The target was an ArsR family transcriptional regulator from Myxococcota.

Target sequence: MVKSSSVATARKGTAAPRTTTKATKAAPTGEKPTCRHDDAPARRGSVGTLALARAAALFRACGDPERLRLLERLSQGEFCVSELAAESGEGLSTVSQRLRLLRTEGLVSRRREGKHIYYALSDQHVADLIQSALEHALEPRSHAHTGEEDE

Starting nanobody, numbered sequentially along the chain: QVQLQESGGGLVQPGGSLRLSCAASGFTFGLYWMSWVRQAPGEGREWVSDINGRDGWTFYADSVKGRFTIARDNVKNTLYLLMDSLKSDDTAVYYCARTYVGFGGKKRSVSHWGQGTQVTVSS

Predicted starting complex, target first:
């Protein structure tokens, strides 16, 4: 199908969901000499402009040390605003504003349990992103090539 | 490179106790939840317990609650599982895992596994 029909139409990225589970691209499958760029394209379908814009917004929201500190804390569990404020020594309104921005960008979510509202990282992908960034920032510099100071 | 190396398994009689250890290296230990996960012969992996990186918050599977204690030492980069009142059902390979625990302890994702240590509880 050739189907084409419905399928092909679904494959032009129009109504396709924003998922990474896409059909393959054979070209990048095992032929090294073409480690090519169809490899880049041999991946599942293309990432649309909207997805790139949303990812960029997400990285911008992460681009602040105080917001990163909050995200790292939330990787350790769920917390209400008063707990986060008490630990940081900052005011409730300041922490609330950060959580609002992070929630707007999909980095944190909230849920009610009893009389309390708790915040947490939205999902595993967010946790992986934050932990990878922090771990990378904590890596010692390597001098395996030239002993240069850059990492 | 992330390394997780378990030790302390062995053969023990029902009602006995064991202490498992997991030496961690190659990553910033205190940033991560750590978990114990076990796999009985012929079965899938079963989550046992978690502990968060900073506060010592813990979750336990109902099957081990009250008998097992998870602990960590962030100075020595070591995870522990103290197992008391062992039963034959506890026979399994026990894995140390670096994890993320979300949704109030309802969802887990493992980023790295140890090699496992065998615990055998037999009469």
């Amino acid at each position: 199908m050739v189907k084409s029909s419905s399928v092909a139409t679904a494959r032009k990225g129009t109504a396709a969901p924003r998922t990474t589970t896409k059909a393959t691209k054979a070209a990048p499958t095992g032929e090294k000499p073409t480690c090519r760029h169809d490899d880049a394209p041999a991946r599942r379908g293309s990432v649309g402009t909207l997805a790139l814009a949303r990812a960029a917004a997400l990285f911008r929201a992460c681009g602040d040390p105080e917001r990163l500190r909050l995200l790292e804390r939330l990787s350790q569990g769920e917390f209400c605003v008063s707990e986060l404020a008490a630990e940081s020594g900052e005011g409730l309104s300041t922490v609330s504003q950060r959580l609002r921005l992070l929630r707007t960008e999909g980095l944190v979510s909230r849920r009610r349990e009893g009389k309390h509202i708790y915040y947490a990282l939205s999902d595993q992908h967010v946790a992986d992103l934050i932990q990878s960034a922090l771990e990378h920032a904590l890596e010692p510099r390597s001098h395996a090539h030239t002993g240069e100071e850059d990492e | 490179q992330v390394q997780l190396q378990e030790s302390g398994g062995g053969l023990v009689q029902p009602g006995g106790s064991l202490r498992l250890s997991c030496a961690a290296s190659g990553f910033t230990f205190g940033l991560y939840w750590m978990s114990w996960v076990r796999q009985a012969p012929g079965e899938g992996r079963e989550w046992v317990s978690d502990i968060n990186g900073r506060d010592g918050w813990t979750f336990y599977a109902d099957s081990v609650k009250g008998r097992f204690t998870i602990a960590r030492d962030n100075v020595k980069n070591t995870l522990y599982l103290l197992m008391d009142s062992l039963k034959s059902d506890d026979t399994a390979v026990y894995y140390c895992a670096r994890t993320y625990v979300g949704f109030g302890g309802k969802k887990r994702s493992v980023s790295h596994w140890g090699q496992g240590t065998q615990v055998t509880v037999s009469s």

All structures and changes in binding were computed predictions, not measurements.

The first candidate combined R54L and W57S in CDR2. Binder Arg54 had formed a salt bridge with target Glu72 and a backbone hydrogen bond to Gln76, near the like-charged Arg73, while binder Trp57 had rested against target Phe79. Together the edits were expected to lower affinity, and the start remained the working design. No reliable binding pose emerged. Losing the charge pair, the aromatic packing or both could have been responsible.

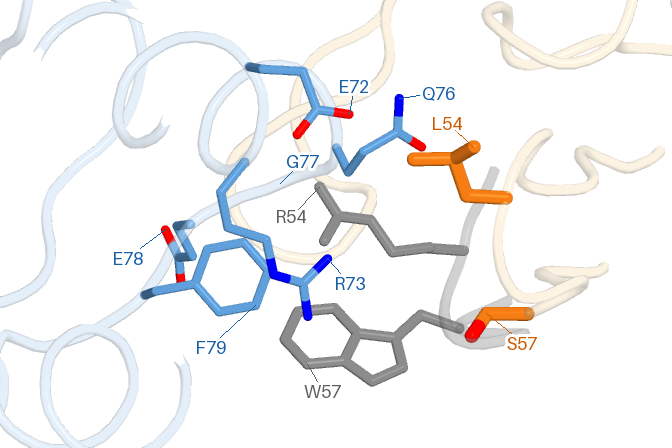
R54L and W57S are shown with old side chains in gray, new ones in orange and target residues, including Glu72, Arg73, Gln76 and Phe79, in blue. Throughout, dashed lines are the polar contacts of just the one model drawn; the description keeps to bonds found in a majority of the models.

The next candidate carried K106E, reversing the charge of a CDR3 lysine that had no persistent target contact. It was predicted to perform far better than the working design and replaced it. Glu106 also made no lasting contact, but the pose shifted and binder Phe103 gained packing against target Glu78, Ser109 and Arg110. One plausible reading was that an acidic loop approached this arginine-rich stretch of the target more easily.

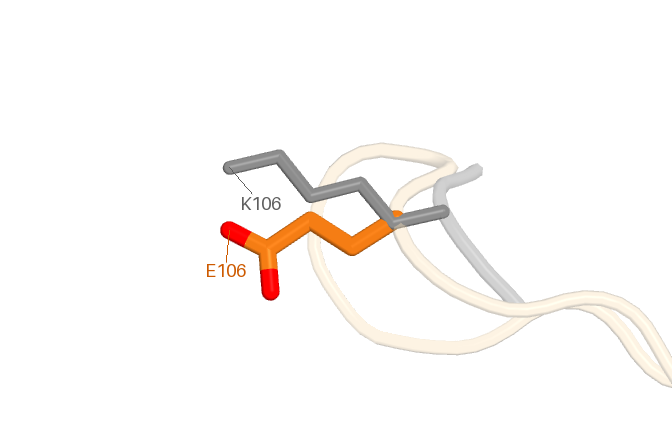
K106E is shown with no target residue near enough to be drawn.

Y32W enlarged a CDR1 tyrosine that had lain against target Gln131 and hydrogen-bonded to Glu135. This candidate was modelled to bind far less tightly than the working design and was set aside. It could not be placed on the target with confidence. Tryptophan lacks the tyrosine hydroxyl, so the bond to Glu135 was probably lost, and the larger ring may have fitted poorly.

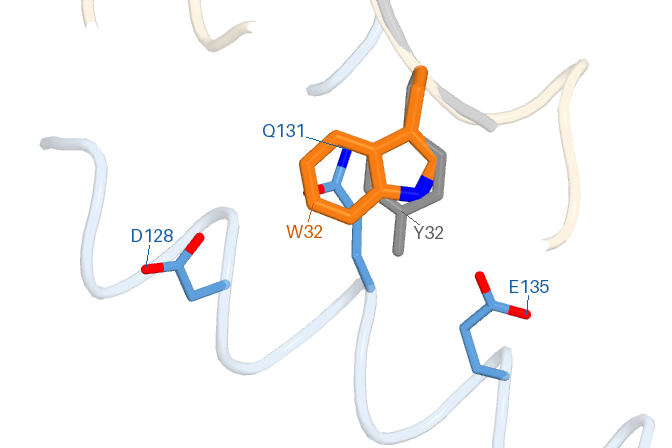
Y32W is laid onto the earlier pose beside target Asp128, Gln131 and Glu135.

G30K and F103T were tried together. Binder Gly30 had only grazed target Gln76, whereas Phe103 had packed against target Glu78, Ser109 to Arg111 and Tyr118 to Ala120. Carrying both edits, the binder formed a weaker predicted interaction than the working design, which was kept. In a different pose, Lys30 still only grazed Gln76, and Thr103 retained Glu78 and Arg111. A more polar residue at 103 or the added positive charge might have explained the decline.

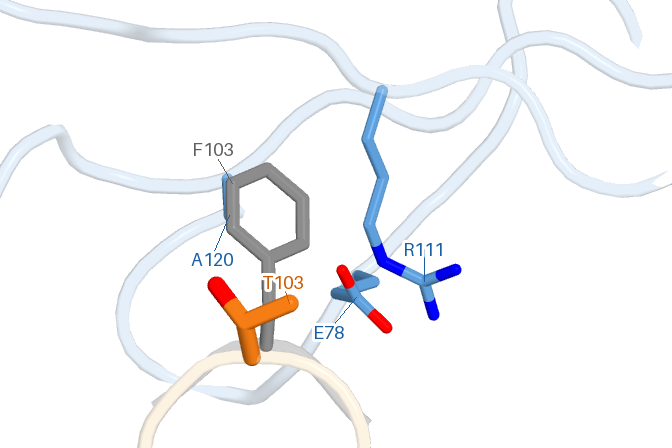
F103T is shown near target Glu78, Arg111 and Ala120, with the old binder laid onto the new pose.

Another candidate paired F27Y with T28V in CDR1. Binder Phe27 had scarcely reached target Glu135, while Thr28 had hydrogen-bonded to it through both backbone and side chain and leaned on target Leu138. The pair was expected to reduce affinity and was dropped. The pose shifted, with Tyr27 still marginal. Val28 kept the backbone bond and packed against Glu135 and Leu138, but it had no hydroxyl to offer the carboxylate, a likely though unisolated cost.

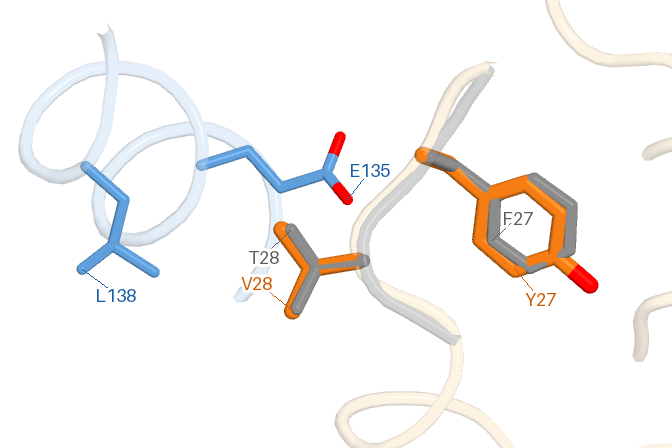
T28V and F27Y are shown near target Glu135 and Leu138, with the old binder laid onto the new pose.

G30Y and L31F placed aromatic rings side by side in CDR1. Binder Gly30 had brushed target Gln76, and Leu31 had made backbone hydrogen bonds to target Gln76 and Gln131 while packing against Leu134 and Glu135. The candidate was predicted to outperform the working design, and both edits were carried forward. Tyr30 remained peripheral, Phe31 added target Leu138 to the leucine's contacts, and a shift in pose brought binder Trp47 against target Val7. The extra nonpolar packing may have helped, although neither edit could be credited alone.

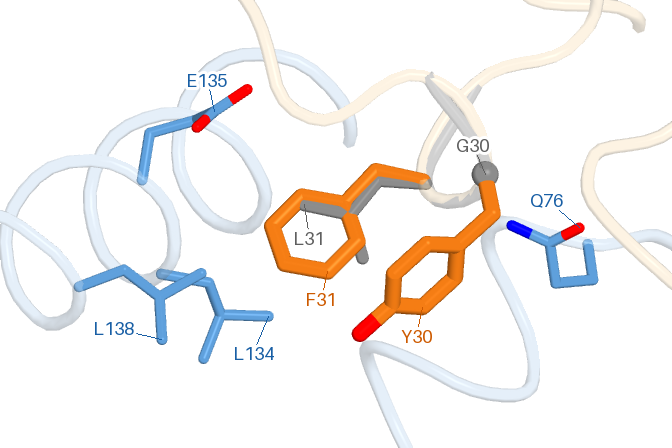
L31F and G30Y are shown near target Gln76, Leu134, Glu135 and Leu138, with the old binder laid onto the new pose.

The following candidate carried F27D and N52F. Binder Phe27 had made only glancing contact with target Glu135, while Asn52 in CDR2 had hydrogen-bonded to the backbone of target Gln76. Computed binding was far weaker than for the working design, and neither edit was kept. No dependable pose was found. Phenylalanine could not have supplied the asparagine's side-chain bond, and a charge at 27 may also have unsettled CDR1.

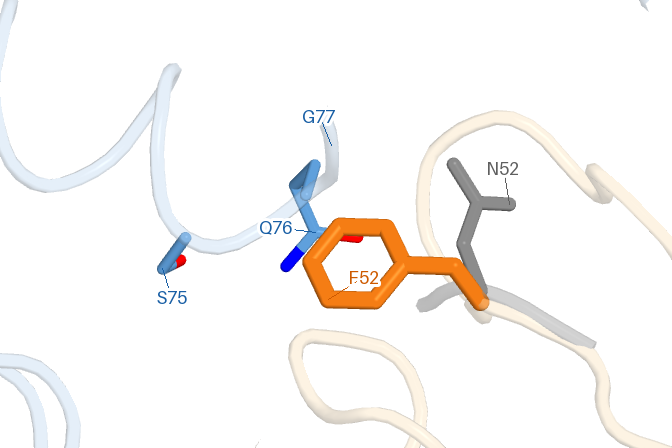
N52F is laid onto the earlier pose beside target Ser75, Gln76 and Gly77.

Y30G and F103L removed two binder rings, one that had skimmed target Gln76 and one that had covered the target patch around Arg111 and Ala120. With these edits, the modelled interaction was weaker than that of the working design, which stood. The pose differed, with Gly30 hardly touching Gln76 and Leu103 meeting target Ser109 to Arg111 and Ala120 but no longer Glu78, Tyr118 or Tyr119. Either edit might have altered how its loop sat on the target.

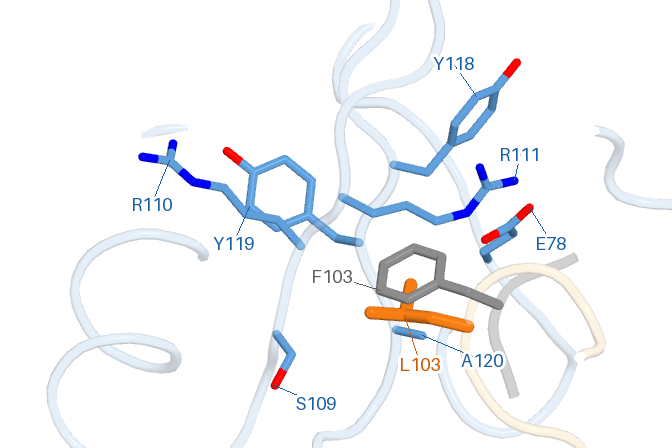
F103L is shown near target Glu78, Ser109 to Arg111 and Tyr118 to Ala120, with the old binder laid onto the new pose.

N52Q was then combined with Y100L. Binder Asn52 had bonded to the backbone of target Gln76, and Tyr100 in CDR3 had bonded to the backbone of target Leu121 while lying against Leu121, Asp123, Gln124 and Ala127. The edits were expected to lower affinity sharply and were discarded. The candidate yielded no trustworthy pose. Glutamine may have been too long to preserve the bond at 52, and leucine offered neither the tyrosine's flat ring nor its hydroxyl.

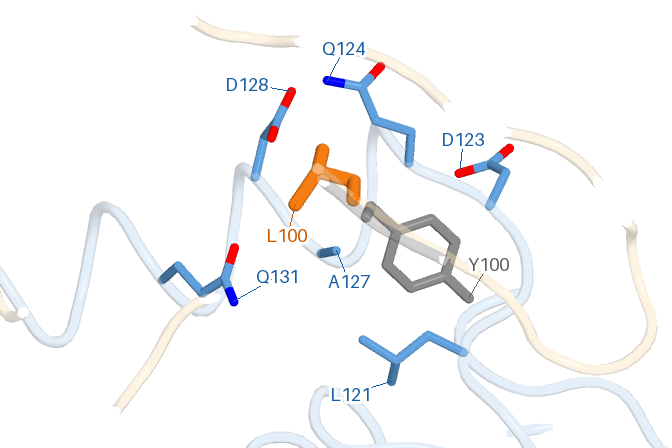
Y100L is laid onto the earlier pose beside target residues including Leu121, Asp123, Gln124 and Ala127.

E106K restored the starting lysine where binder Glu106 had held no stable target contact. This candidate was predicted to perform worse than the working design, so the glutamate stayed. Lys106 was likewise unengaged, but the pose shifted, separating binder Trp47 from target Val7 and binder Phe103 from target Glu78 and Ser109. The result agreed with the earlier charge reversal and again suggested an indirect electrostatic effect.

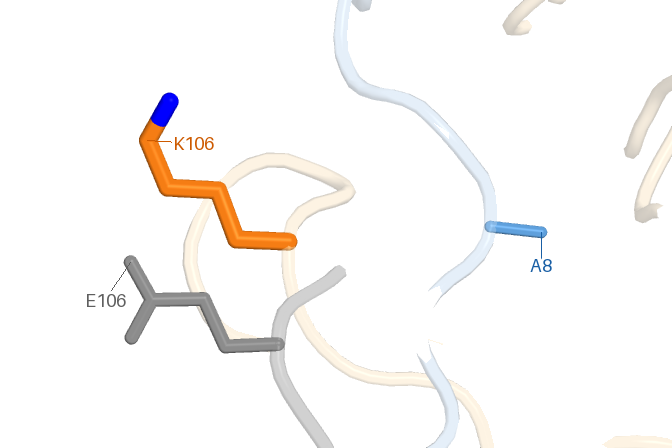
E106K is shown with target Ala8.

G104E added an acidic side chain to CDR3, where the glycine had lightly touched target Glu78 and Arg111. The candidate was modelled to bind about as tightly as the working design and was not adopted. Glu104 made a backbone hydrogen bond to Glu78 but also brought a like charge close to it. Binder Thr28 and Tyr100 gained packing on target Glu135 and Ser75, respectively. These gains and the repulsion may have roughly cancelled.

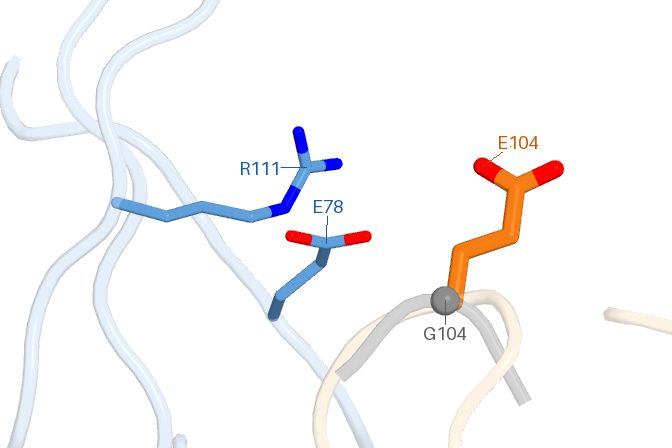
G104E is shown with target Glu78 and Arg111.

F31L and F103P came next. Binder Phe31 had packed against target Leu134, Glu135 and Leu138, and Phe103 had spanned the target surface from Glu78 to the strands bearing Arg111 and Ala120. Carrying both edits, the binder formed a stronger predicted interaction and became the working design. In a different pose, Leu31 kept its backbone bonds but lost Leu138, and Pro103 packed only against Glu78 and Ala120. The reduced contacts did not explain the gain. Proline may have stiffened CDR3 favorably, as threonine and leucine could not, but its effect was not isolated.

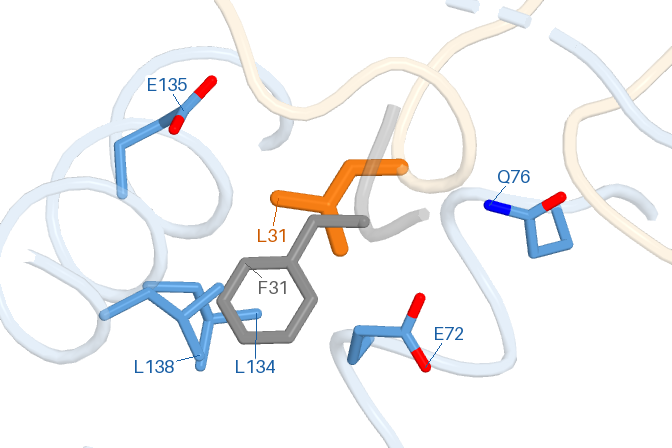
F31L is shown with target Glu72, Gln76, Leu134, Glu135 and Leu138.

G53I introduced a branched side chain at a CDR2 glycine whose backbone had hydrogen-bonded to target Gln76. The edit was expected to reduce affinity greatly and was not retained. No pose could be assigned with confidence. The loop probably needed the small size or backbone freedom of glycine to sit against Gln76.

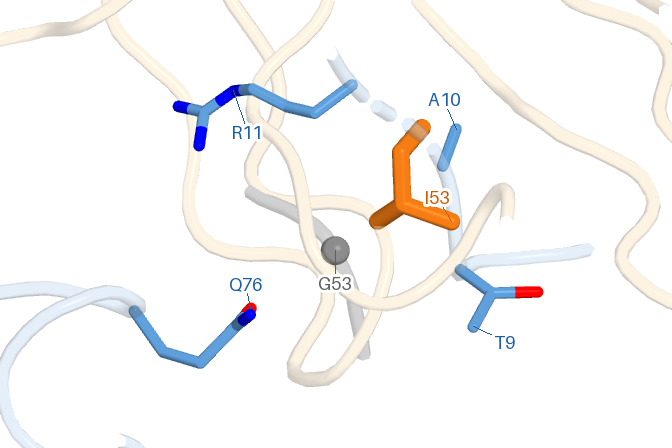
G53I is laid onto the earlier pose beside target Thr9, Ala10, Arg11 and Gln76.

A further candidate joined T28H to M34F. Binder Thr28 had bonded to target Glu135 through backbone and side chain, while Met34 had no consistent target contact. It was predicted to fare far worse than the working design and was set aside. In a different pose, His28 kept both kinds of bond and packed against Glu135 and Leu138, and Phe34 stayed out of the interface. These contacts did not account for the loss, though a bulkier residue at the usually inward-facing position 34 might have distorted CDR1.

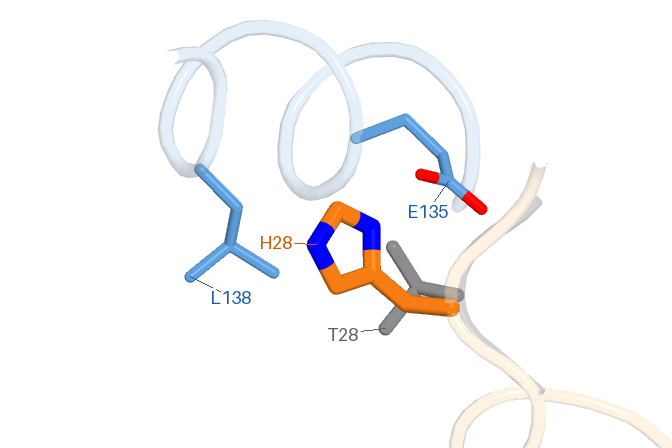
T28H is shown near target Glu135 and Leu138, with the old binder laid onto the new pose.

G53Y and W57E changed the binder glycine that had bonded to target Gln76 and the tryptophan that had lain against target Phe79. The candidate was computed to bind far less tightly than the working design and was not taken up. Its placement on the target was uncertain. Crowding at 53 and lost aromatic packing at 57 were both plausible causes, consistent with the earlier candidates at these positions.

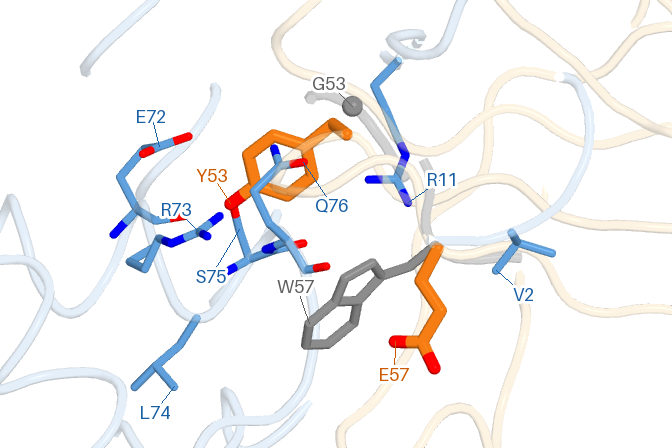
G53Y and W57E are laid onto the earlier pose beside target Val2, Arg11 and Glu72 to Gln76.

The best design overall carried G30Y, F103P and K106E, with Leu31 restored. Its predicted binding was far better than that of the start, and its interface was modelled with moderate confidence.

Final sequence: QVQLQESGGGLVQPGGSLRLSCAASGFTFYLYWMSWVRQAPGEGREWVSDINGRDGWTFYADSVKGRFTIARDNVKNTLYLLMDSLKSDDTAVYYCARTYVGPGGEKRSVSHWGQGTQVTVSS

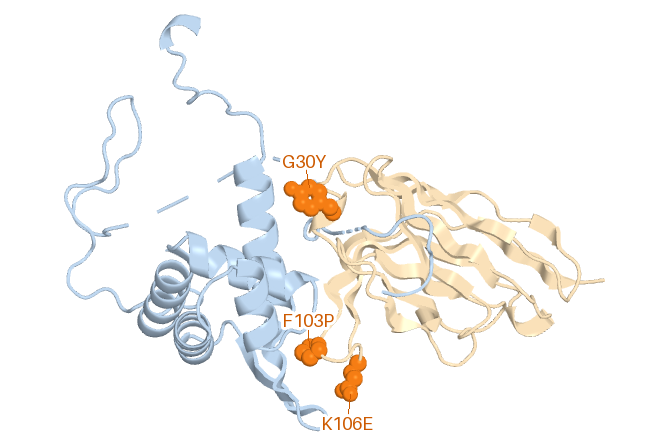
The final complex is shown with the target in pale blue, the binder in pale orange and the side chains that differ from the start as orange spheres.

The predictions favored a binder that surrounded target Gln76 with backbone hydrogen bonds from positions 31, 53 and 54, a short amide at 52 and the ring of Trp33. Nearby, binder Arg54 and Asp55 paired with target Glu72 and Arg73, and an aromatic residue at 57 covered target Phe79. The target helix bearing Gln131 to Glu135 was best matched by hydroxyl groups on binder Thr28 and Tyr32 and a hydrophobic residue at 31. In CDR3, the preferred combination was Tyr100 against target Asp123, Gln124 and Ala127, proline at 103, and glutamate rather than lysine at 106, the only benefit traced to a single edit. The predictions argued most directly against bulk at 53, tryptophan at 32 and lysine at 106 and, from paired edits only, against the replacements tried at 27, 28, 34, 52, 54, 57 and 100.